# Side-chain swaps in an antibody against an Arenimonas STAS/SEC14 protein

The binder covered a helical surface, with neighbouring strands and loops, on a STAS/SEC14 domain-containing protein from Arenimonas. It was an antibody Fv, with its heavy chain (HC) and light chain (LC) each numbered sequentially. All structures and binding effects here were computed, not measured.

Target: MTWKVQYLADEDVVQVTAQGLHDRAMLRELTRDAVAAGHRHGTPRFLIDHRLTRLALGTAEIFDMPKRGEDAGFGNQLRIAILIDADGPARADFEFYAVQCGNLGIHFMRLFFDRDQAMEWLKSDRRPPG

Starting antibody: VH: EVKLEESGGGLVQPGGSMKLSCVASGFTFKNVLMNWVRQSPEKGLEWVAEILILEYDGVTYYAESVKGRFTISSDKSKRSVYLQMNNLRAEDTGIYFCSLWKEGLQYWGQGTLVTVSS VL: QAVVTQESALTTSPGETVTLTCRSSTGAITTSNSPNWVQEKPDHLFTGLIGGTSTRVPGVPARFSGSLIGDKAALTITGAQTDDEAIYFCALPLTSGAVFGGGTKLTVL

The two are predicted to dock like this:
């Protein structure tokens, strides 16, 4: 398995730590695993650590991913921080994804380079998204 | 108020098939994690299968003891979760409960008895 | 796979405090395991009591509390009542599904 899901009780966050090459199907499965853990542990907050991830995605796949967020169980009642490597090979693909999210009015997801900033953002808005 | 109501249990011969149903109400039937759990005198409570119900599909998980024989599914229009059980064995005998994980908490139905006996 | 172990039976009296425990074969139970407690009353009536270690299901009386004691999950009933006589199961969520303990039969005399 190329990702691991943990519940961080002190932070009340589901953390996913991913590594290696991920295609669209693997990202979708990872997201579904995270959402299931959110239900079991009772948290709407997710940190998806992609600092060691490479992406095997075409431009059309990335463009379509935000419209499929509902398919993966994501919605405005959740908060999702995606942690990426500022110097990593996947940065441009993740930034393109984030632009597409913004174009569609999707604001429950944000990119970060710094884990502490991601965790601060996940905790700073105590109101449920939506 | 969460309500889960199972049906479809009964007597079946070894090697036979049976389909259980669970009708749900009192919560939004989308982006929810639902389960089948069974109780028997020999094994106590045993998780059987799980479905994360999504907008267009669902993600399913199975206990090793039932993989390849049981299929969990859902029908959002009927607010229902199903368990198709094939190639039944005596050790599948038990009371089958539908259950829900909601915000880290468990909710249970009343169960339906499945008896696998010659 | 984890084996969850509970006391098989405990006896208490009305008004007393009783604590049930839950241990995992794979190691210490922590808040990150989100231990759960479920009550079974006669005729197979299951009711969730506690999730996420200490969070009560809505409607569960405040005399039920969940905690950790050392390496174990614990369910404490403060001021036990006669209708608390039941079987209590510990459950640990897994990556998929959950594992249940064998249950503790609580007798209230």
């Amino acid at each position: 398995m190329t990702w691991k899901v943990q519940y961080l009780a002190d932070e009340d966050v589901v953390q996913v730590t991913a590594q290696g090459l991920h295609d669209r199907a693997m990202l979708r499965e990872l997201t579904r695993d995270a959402v299931a853990a959110g239900h079991r542990h009772g948290t709407p907050r997710f940190l998806i650590d992609h600092r060691l991830t490479r992406l095997a995605l075409g431009t059309a796949e990335i463009f379509d991913m935000p419209k499929r967020g509902e398919d993966a169980g994501f919605g405005n009642q959740l908060r999702i921080a995606i942690l990426i490597d500022a110097d990593g090979p996947a940065r441009a693909d993740f930034e393109f994804y984030a632009v597409q999210c913004g174009n569609l009015g999707i604001h429950f997801m944000r990119l970060f380079f710094d884990r502490d900033q991601a965790m601060e953002w996940l905790k700073s808005d105590r109101r449920p998204p939506g | 108020e969460v309500k889960l109501e199972e049906s479809g249990g009964g007597l079946v011969q070894p090697g036979g098939s049976m389909k259980l149903s669970c009708v749900a109400s009192g919560f939004t039937f989308k982006n929810v994690l639902m389960n089948w759990v069974r109780q028997s005198p020999e094994k106590g409570l045993e998780w059987v299968a799980e479905i994360l119900i999504l907008e267009y599909d669902g993600v399913t998980y199975y206990a090793e003891s039932v993989k390849g024989r049981f299929t969990i599914s859902s029908d959002k229009s009927k607010r229902s979760v199903y368990l198709q059980m094939n190639n039944l064995r005596a050790e599948d005998t038990g009371i089958y409960f539908c259950s829900l994980w909601k915000e880290g908490l468990q909710y249970w139905g009343q169960g339906t008895l499945v008896t696998v006996s010659s | 796979q984890a084996v969850v172990t509970q006391e098989s039976a405990l006896t208490t009296s009305p008004g007393e405090t009783v604590t049930l425990t839950c241990r995992s074969s794979t190691g210490a139970i922590t808040t990150s395991n989100s231990p759960n407690w479920v009550q079974e009353k006669p005729d197979h009536l299951f009711t969730g009591l506690i999730g996420g270690t200490s969070t009560r299901v809505p409607g569960v009386p405040a005399r039920f509390s969940g905690s950790l004691i050392g390496d174990k999950a614990a369910l404490t009933i403060t001021g036990a009542q006669t209708d608390d006589e039941a079987i209590y199961f510990c459950a640990l969520p897994l990556t998929s599904g959950a594992v249940f303990g064998g249950g503790t039969k609580l007798t209230v005399l």

Each variant was compared with its parent, the best design up to that point.

## 1. HC N31L + G104P

HC N31L + G104P was expected to weaken the complex greatly. HC Asn31 (CDR-H1) and Gly104 (CDR-H3) had both made backbone hydrogen bonds with target His39, and the variant had no reliable pose. Proline lacks an amide hydrogen and restricts the backbone, a plausible cause, although neither swap was tested alone.

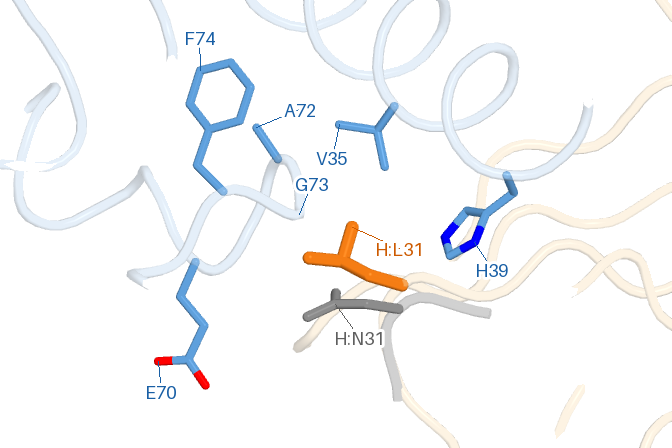
HC N31L is overlaid on the parent's pose near target His39 and Gly73, with the old side chain gray, the new one orange and target residues blue. Throughout, dashed lines are the polar contacts of just the one model drawn; only those that persist from model to model count as bonds in the text.

## 2. HC L33S + D57E

Given HC L33S + D57E, the variant was expected to fall far short of the parent. HC Leu33 (CDR-H1) had rested against target Ala36, His39 and Arg40, while HC Asp57 (CDR-H2) formed salt bridges with target Arg28 and Arg32. No dependable pose emerged. Glutamate preserved the charge, so the loss of leucine's nonpolar bulk seemed the likelier problem.

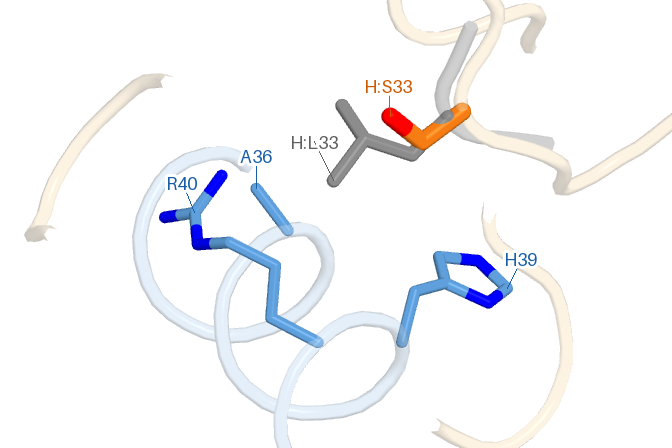
HC L33S is shown beside target Ala36, His39 and Arg40.

## 3. LC P93S + S96D

The LC P93S + S96D variant's affinity was estimated to be far below the parent's. In CDR-L3, Pro93 had packed against target Arg40, which LC Ser96 only grazed. The variant could not be placed confidently. Losing proline may have loosened the loop, or the new negative charge may have been unwelcome.

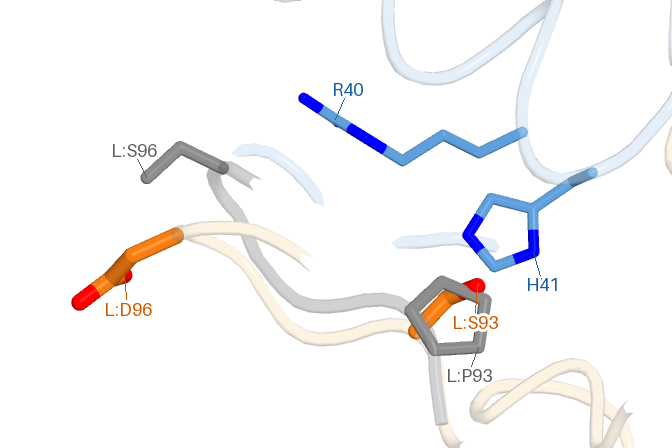
LC P93S + S96D is shown with target Arg40 and His41.

## 4. HC L52I + L54V

With HC L52I + L54V, the target was predicted to be held more tightly. In CDR-H2, Ile52 kept leucine's contacts with target Arg32 and Val35 and added Ala36. HC Val54 lay against target Asp71, whereas leucine had touched Arg32. Elsewhere, LC Thr95 gained contact with target Asp33, and HC Asp57 lost its salt bridge to target Arg28. The beta-branched side chains may have fitted more snugly, and both were carried forward.

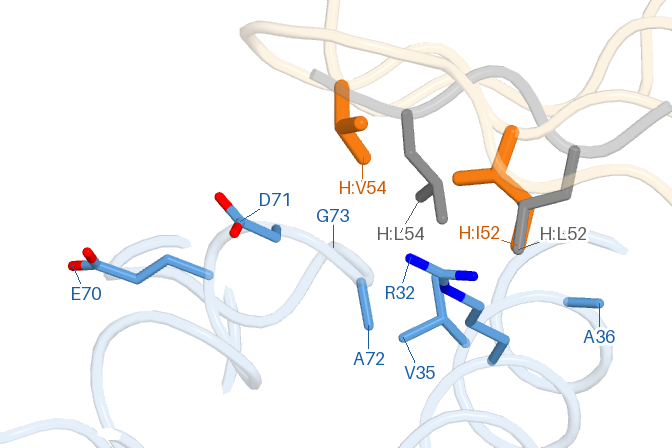
HC L52I + L54V is shown near target Arg32, Val35, Ala36 and Asp71.

## 5. HC V59W

The modelled affinity conferred by HC V59W exceeded the parent's. Valine, in CDR-H2, had touched target Arg32 and Ala72; tryptophan spread across Arg28, Thr31, Arg32 and Val35. Its broad ring probably buried more of the helix, since arginine offers a nonpolar stem as well as a charge. This swap was kept.

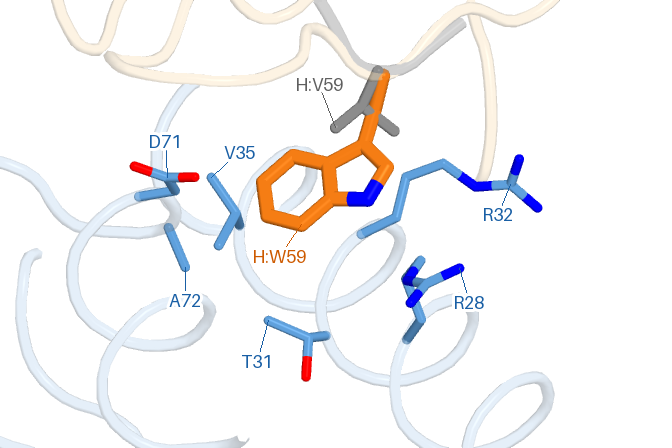
HC V59W is shown with target Arg28, Thr31, Arg32 and Val35.

## 6. HC N31D + Y56R

HC N31D + Y56R left predicted affinity about level. HC Asp31 only brushed target His39 and Gly73, giving up asparagine's backbone hydrogen bond and packing. In CDR-H2, Tyr56 had lacked a steady contact, and arginine merely grazed target Arg68. Neither new charge found a partner, and the parent was retained.

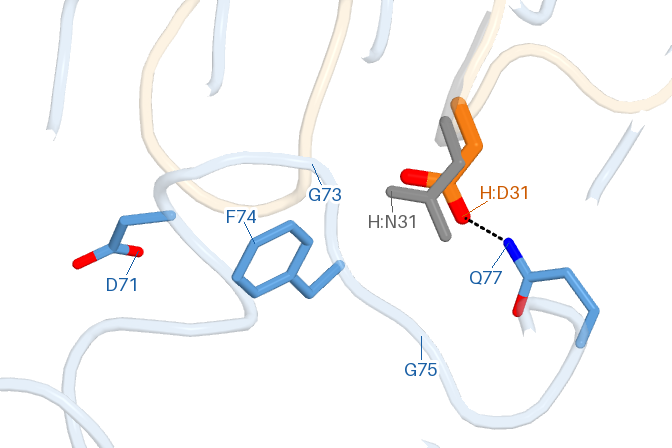
HC N31D is shown near target Asp71, Gly73 and Phe74.

## 7. HC D57R + LC S32P

HC D57R + LC S32P was expected to weaken the complex severely. HC Asp57 had no steady contact in this parent, but LC Ser32 (CDR-L1) hydrogen-bonded to the backbone of target Tyr7 and Ala9. The variant gave no trustworthy pose. Proline removed the serine hydroxyl, and arginine put positive charge near target arginines, so either could have been responsible.

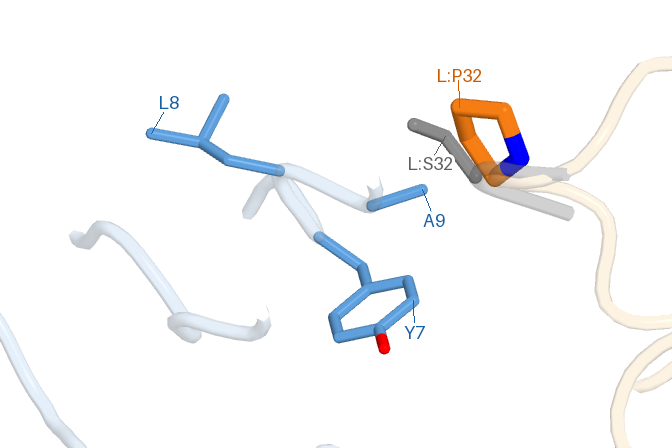
LC S32P is shown beside target Tyr7, Leu8 and Ala9.

## 8. HC L33F + G104Q

Given HC L33F + G104Q, predicted binding fell well short of the parent's, and the pose was uncertain. Both swaps enlarged residues that met target His39, HC Leu33 by packing and HC Gly104 through its backbone. Phenylalanine may have crowded the helix, or glutamine may have disfavored a loop shape that glycine allowed.

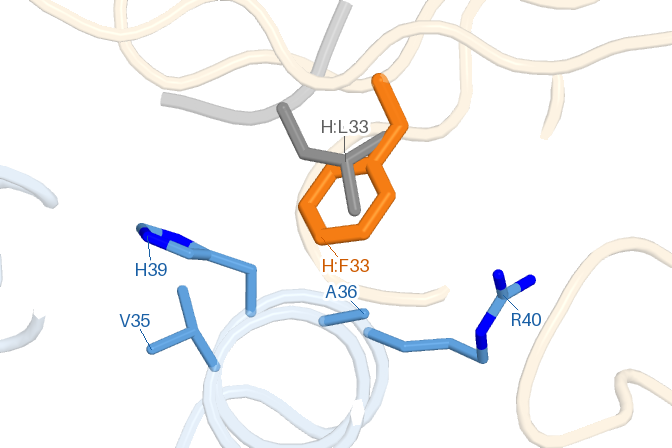
HC L33F is shown with target Val35, Ala36, His39 and Arg40.

## 9. HC W59D + W101E

The HC W59D + W101E variant's affinity was estimated to be much lower than the parent's. HC Trp59 had covered the helix around target Arg32, and HC Trp101 (CDR-H3) had leaned on target Arg40. With both rings gone, no convincing pose remained. Acids apparently could not replace that packing, even beside arginines.

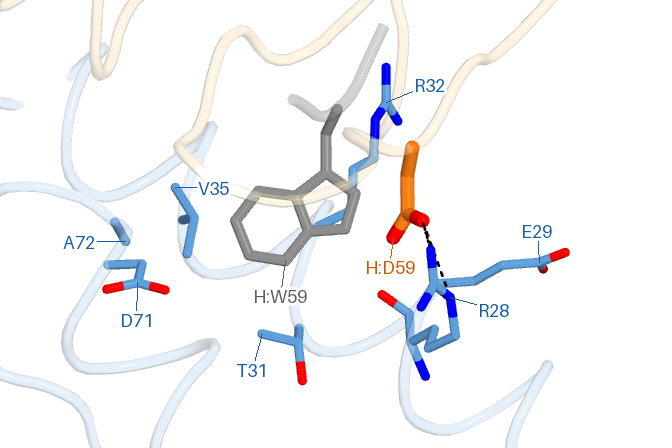
HC W59D is shown near target Arg28, Thr31, Arg32 and Val35.

## 10. LC N33I + P93N

With LC N33I + P93N, the target was predicted to be held far more weakly. Local contacts did not explain this: LC residue 33 (CDR-L1) still skimmed target His41, and LC Asn93 still packed against target Arg40. Elsewhere, CDR-H2 gained some packing, but HC Tyr61 and LC Thr95 lost contact with target Asp33, and LC Ser32 lost its hydrogen bond to target Ala9. Proline may have been bracing the wider interface.

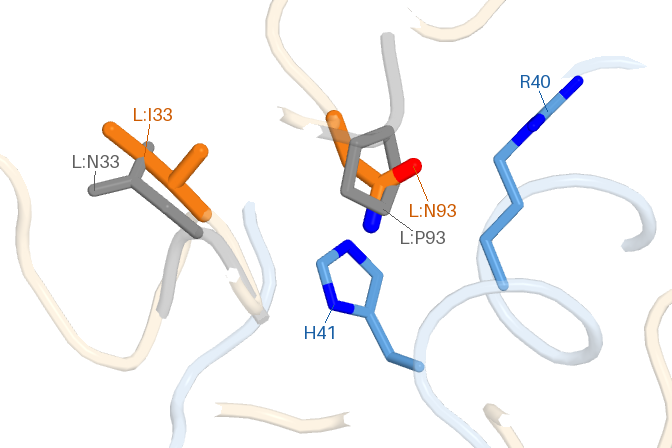
LC N33I + P93N is shown with target Arg40 and His41.

## 11. HC D57E

The computed affinity conferred by HC D57E roughly equalled the parent's. Aspartate had lacked a steady partner, while the longer glutamate formed salt bridges with target Arg28 and Arg68. However, HC Trp59 lost contact with Arg28, perhaps offsetting any gain. The swap was not kept. Its tolerance here cast further suspicion on HC L33S in variant 2, although the parents differed.

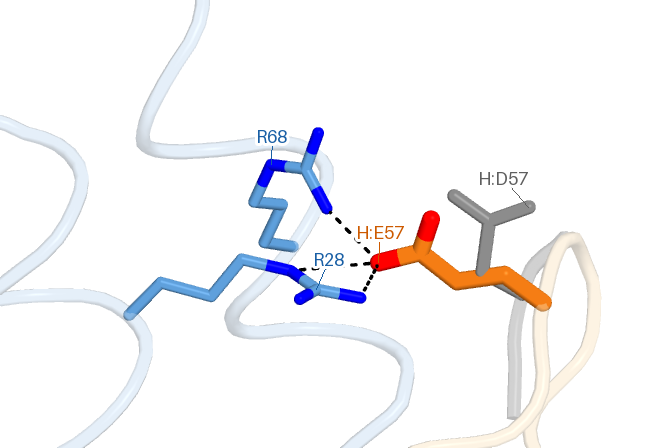
HC D57E is shown with target Arg28 and Arg68.

## 12. HC E103K + LC S96R

HC E103K + LC S96R raised the predicted affinity. HC residue 103 (CDR-H3) only brushed target His39 and Gly42, before and after. LC Ser96 had grazed target Arg40, but arginine formed salt bridges with target Glu29 and Asp33. These bridges plausibly outweighed repulsion from nearby target Arg32 and the lost packing of HC Asn31 with target Gly73 and HC Trp59 with target Arg28. Neither swap was isolated, and both were carried forward.

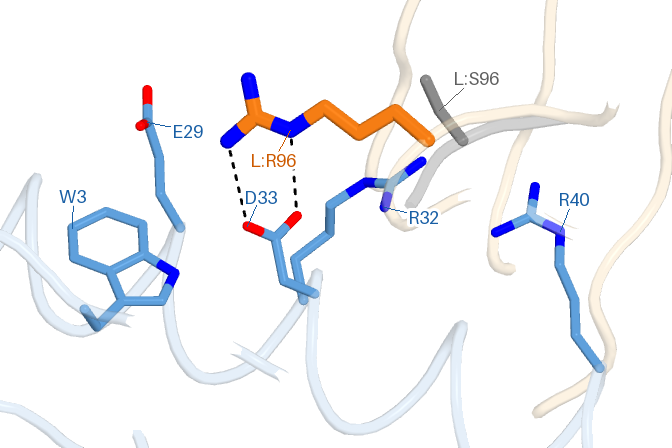
LC S96R is shown with target Glu29, Arg32, Asp33 and Arg40.

## 13. HC W59V + LC R96T

HC W59V + LC R96T was expected to weaken the complex. HC Val59 touched target Arg32 and Ala72, giving up tryptophan's hold on Thr31 and Val35. LC Thr96 lost both of arginine's salt bridges and only skimmed target Asp33 and Arg40. Both losses may have contributed, and the parent stood.

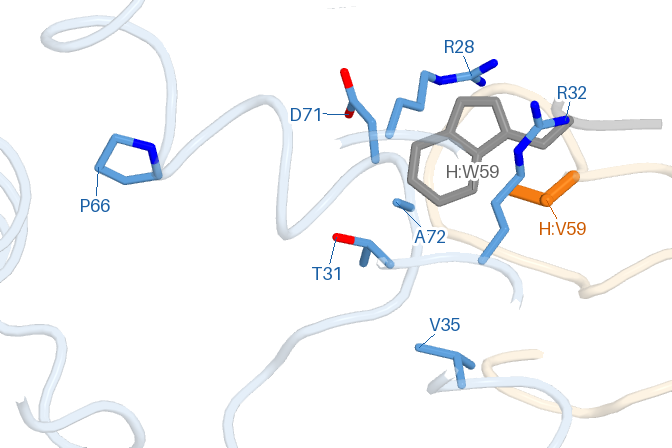
HC W59V is shown near target Thr31, Arg32, Val35 and Ala72.

## 14. HC N31F

Given HC N31F, the variant was expected to roughly match the parent. The backbone hydrogen bond to target His39 survived, while packing shifted from target Asp71 to Ala72 and Gly73. The ring apparently traded one loop contact for another, and the swap was not kept.

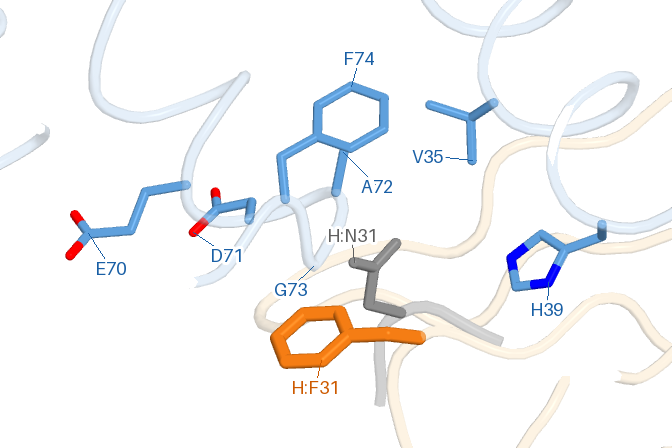
HC N31F is shown with target His39, Asp71, Ala72 and Gly73.

## What the predictions favored

Variant 12 was best overall, carrying HC L52I + L54V + V59W + E103K and LC S96R. It had a confident modelled interface and was predicted to bind far better than the starting antibody.

Final antibody: VH: EVKLEESGGGLVQPGGSMKLSCVASGFTFKNVLMNWVRQSPEKGLEWVAEIIIVEYDGWTYYAESVKGRFTISSDKSKRSVYLQMNNLRAEDTGIYFCSLWKKGLQYWGQGTLVTVSS VL: QAVVTQESALTTSPGETVTLTCRSSTGAITTSNSPNWVQEKPDHLFTGLIGGTSTRVPGVPARFSGSLIGDKAALTITGAQTDDEAIYFCALPLTRGAVFGGGTKLTVL

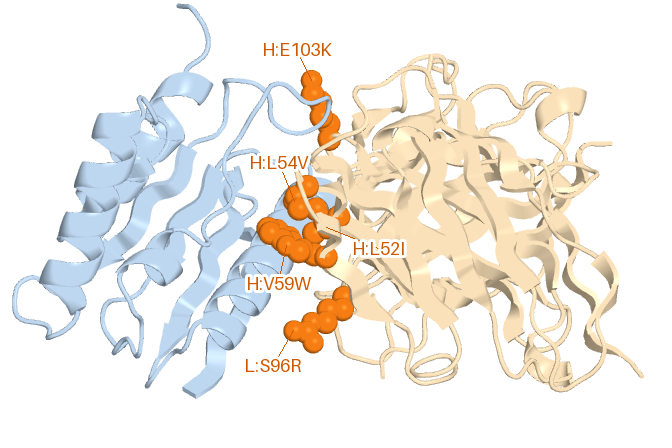
The final complex is shown with the target pale blue, the binder pale orange and the changed side chains as orange spheres.

The predictions favored nonpolar cover of the target helix from Thr31 to Ala36, with tryptophan at HC 59 and the branched pair of HC Ile52 and Val54 alongside. They also favored arginine at LC 96, facing target Glu29 and Asp33, though it was only tested in paired swaps.

Target His39 and Arg40 appeared to anchor the complex, through packing from HC Leu33, HC Trp101 and LC Pro93, a salt bridge from HC Glu50 and a backbone hydrogen bond from HC Gly104. LC Ser32 added hydrogen bonds to the backbone of target Tyr7 and Ala9.

HC 31 tolerated aspartate or phenylalanine, and HC 57 either acid, without predicted gain. The predictions argued against resizing HC Leu33, replacing HC Gly104, LC Ser32 or LC Pro93, or trading the interface tryptophans for acids, although each warning rested on paired swaps.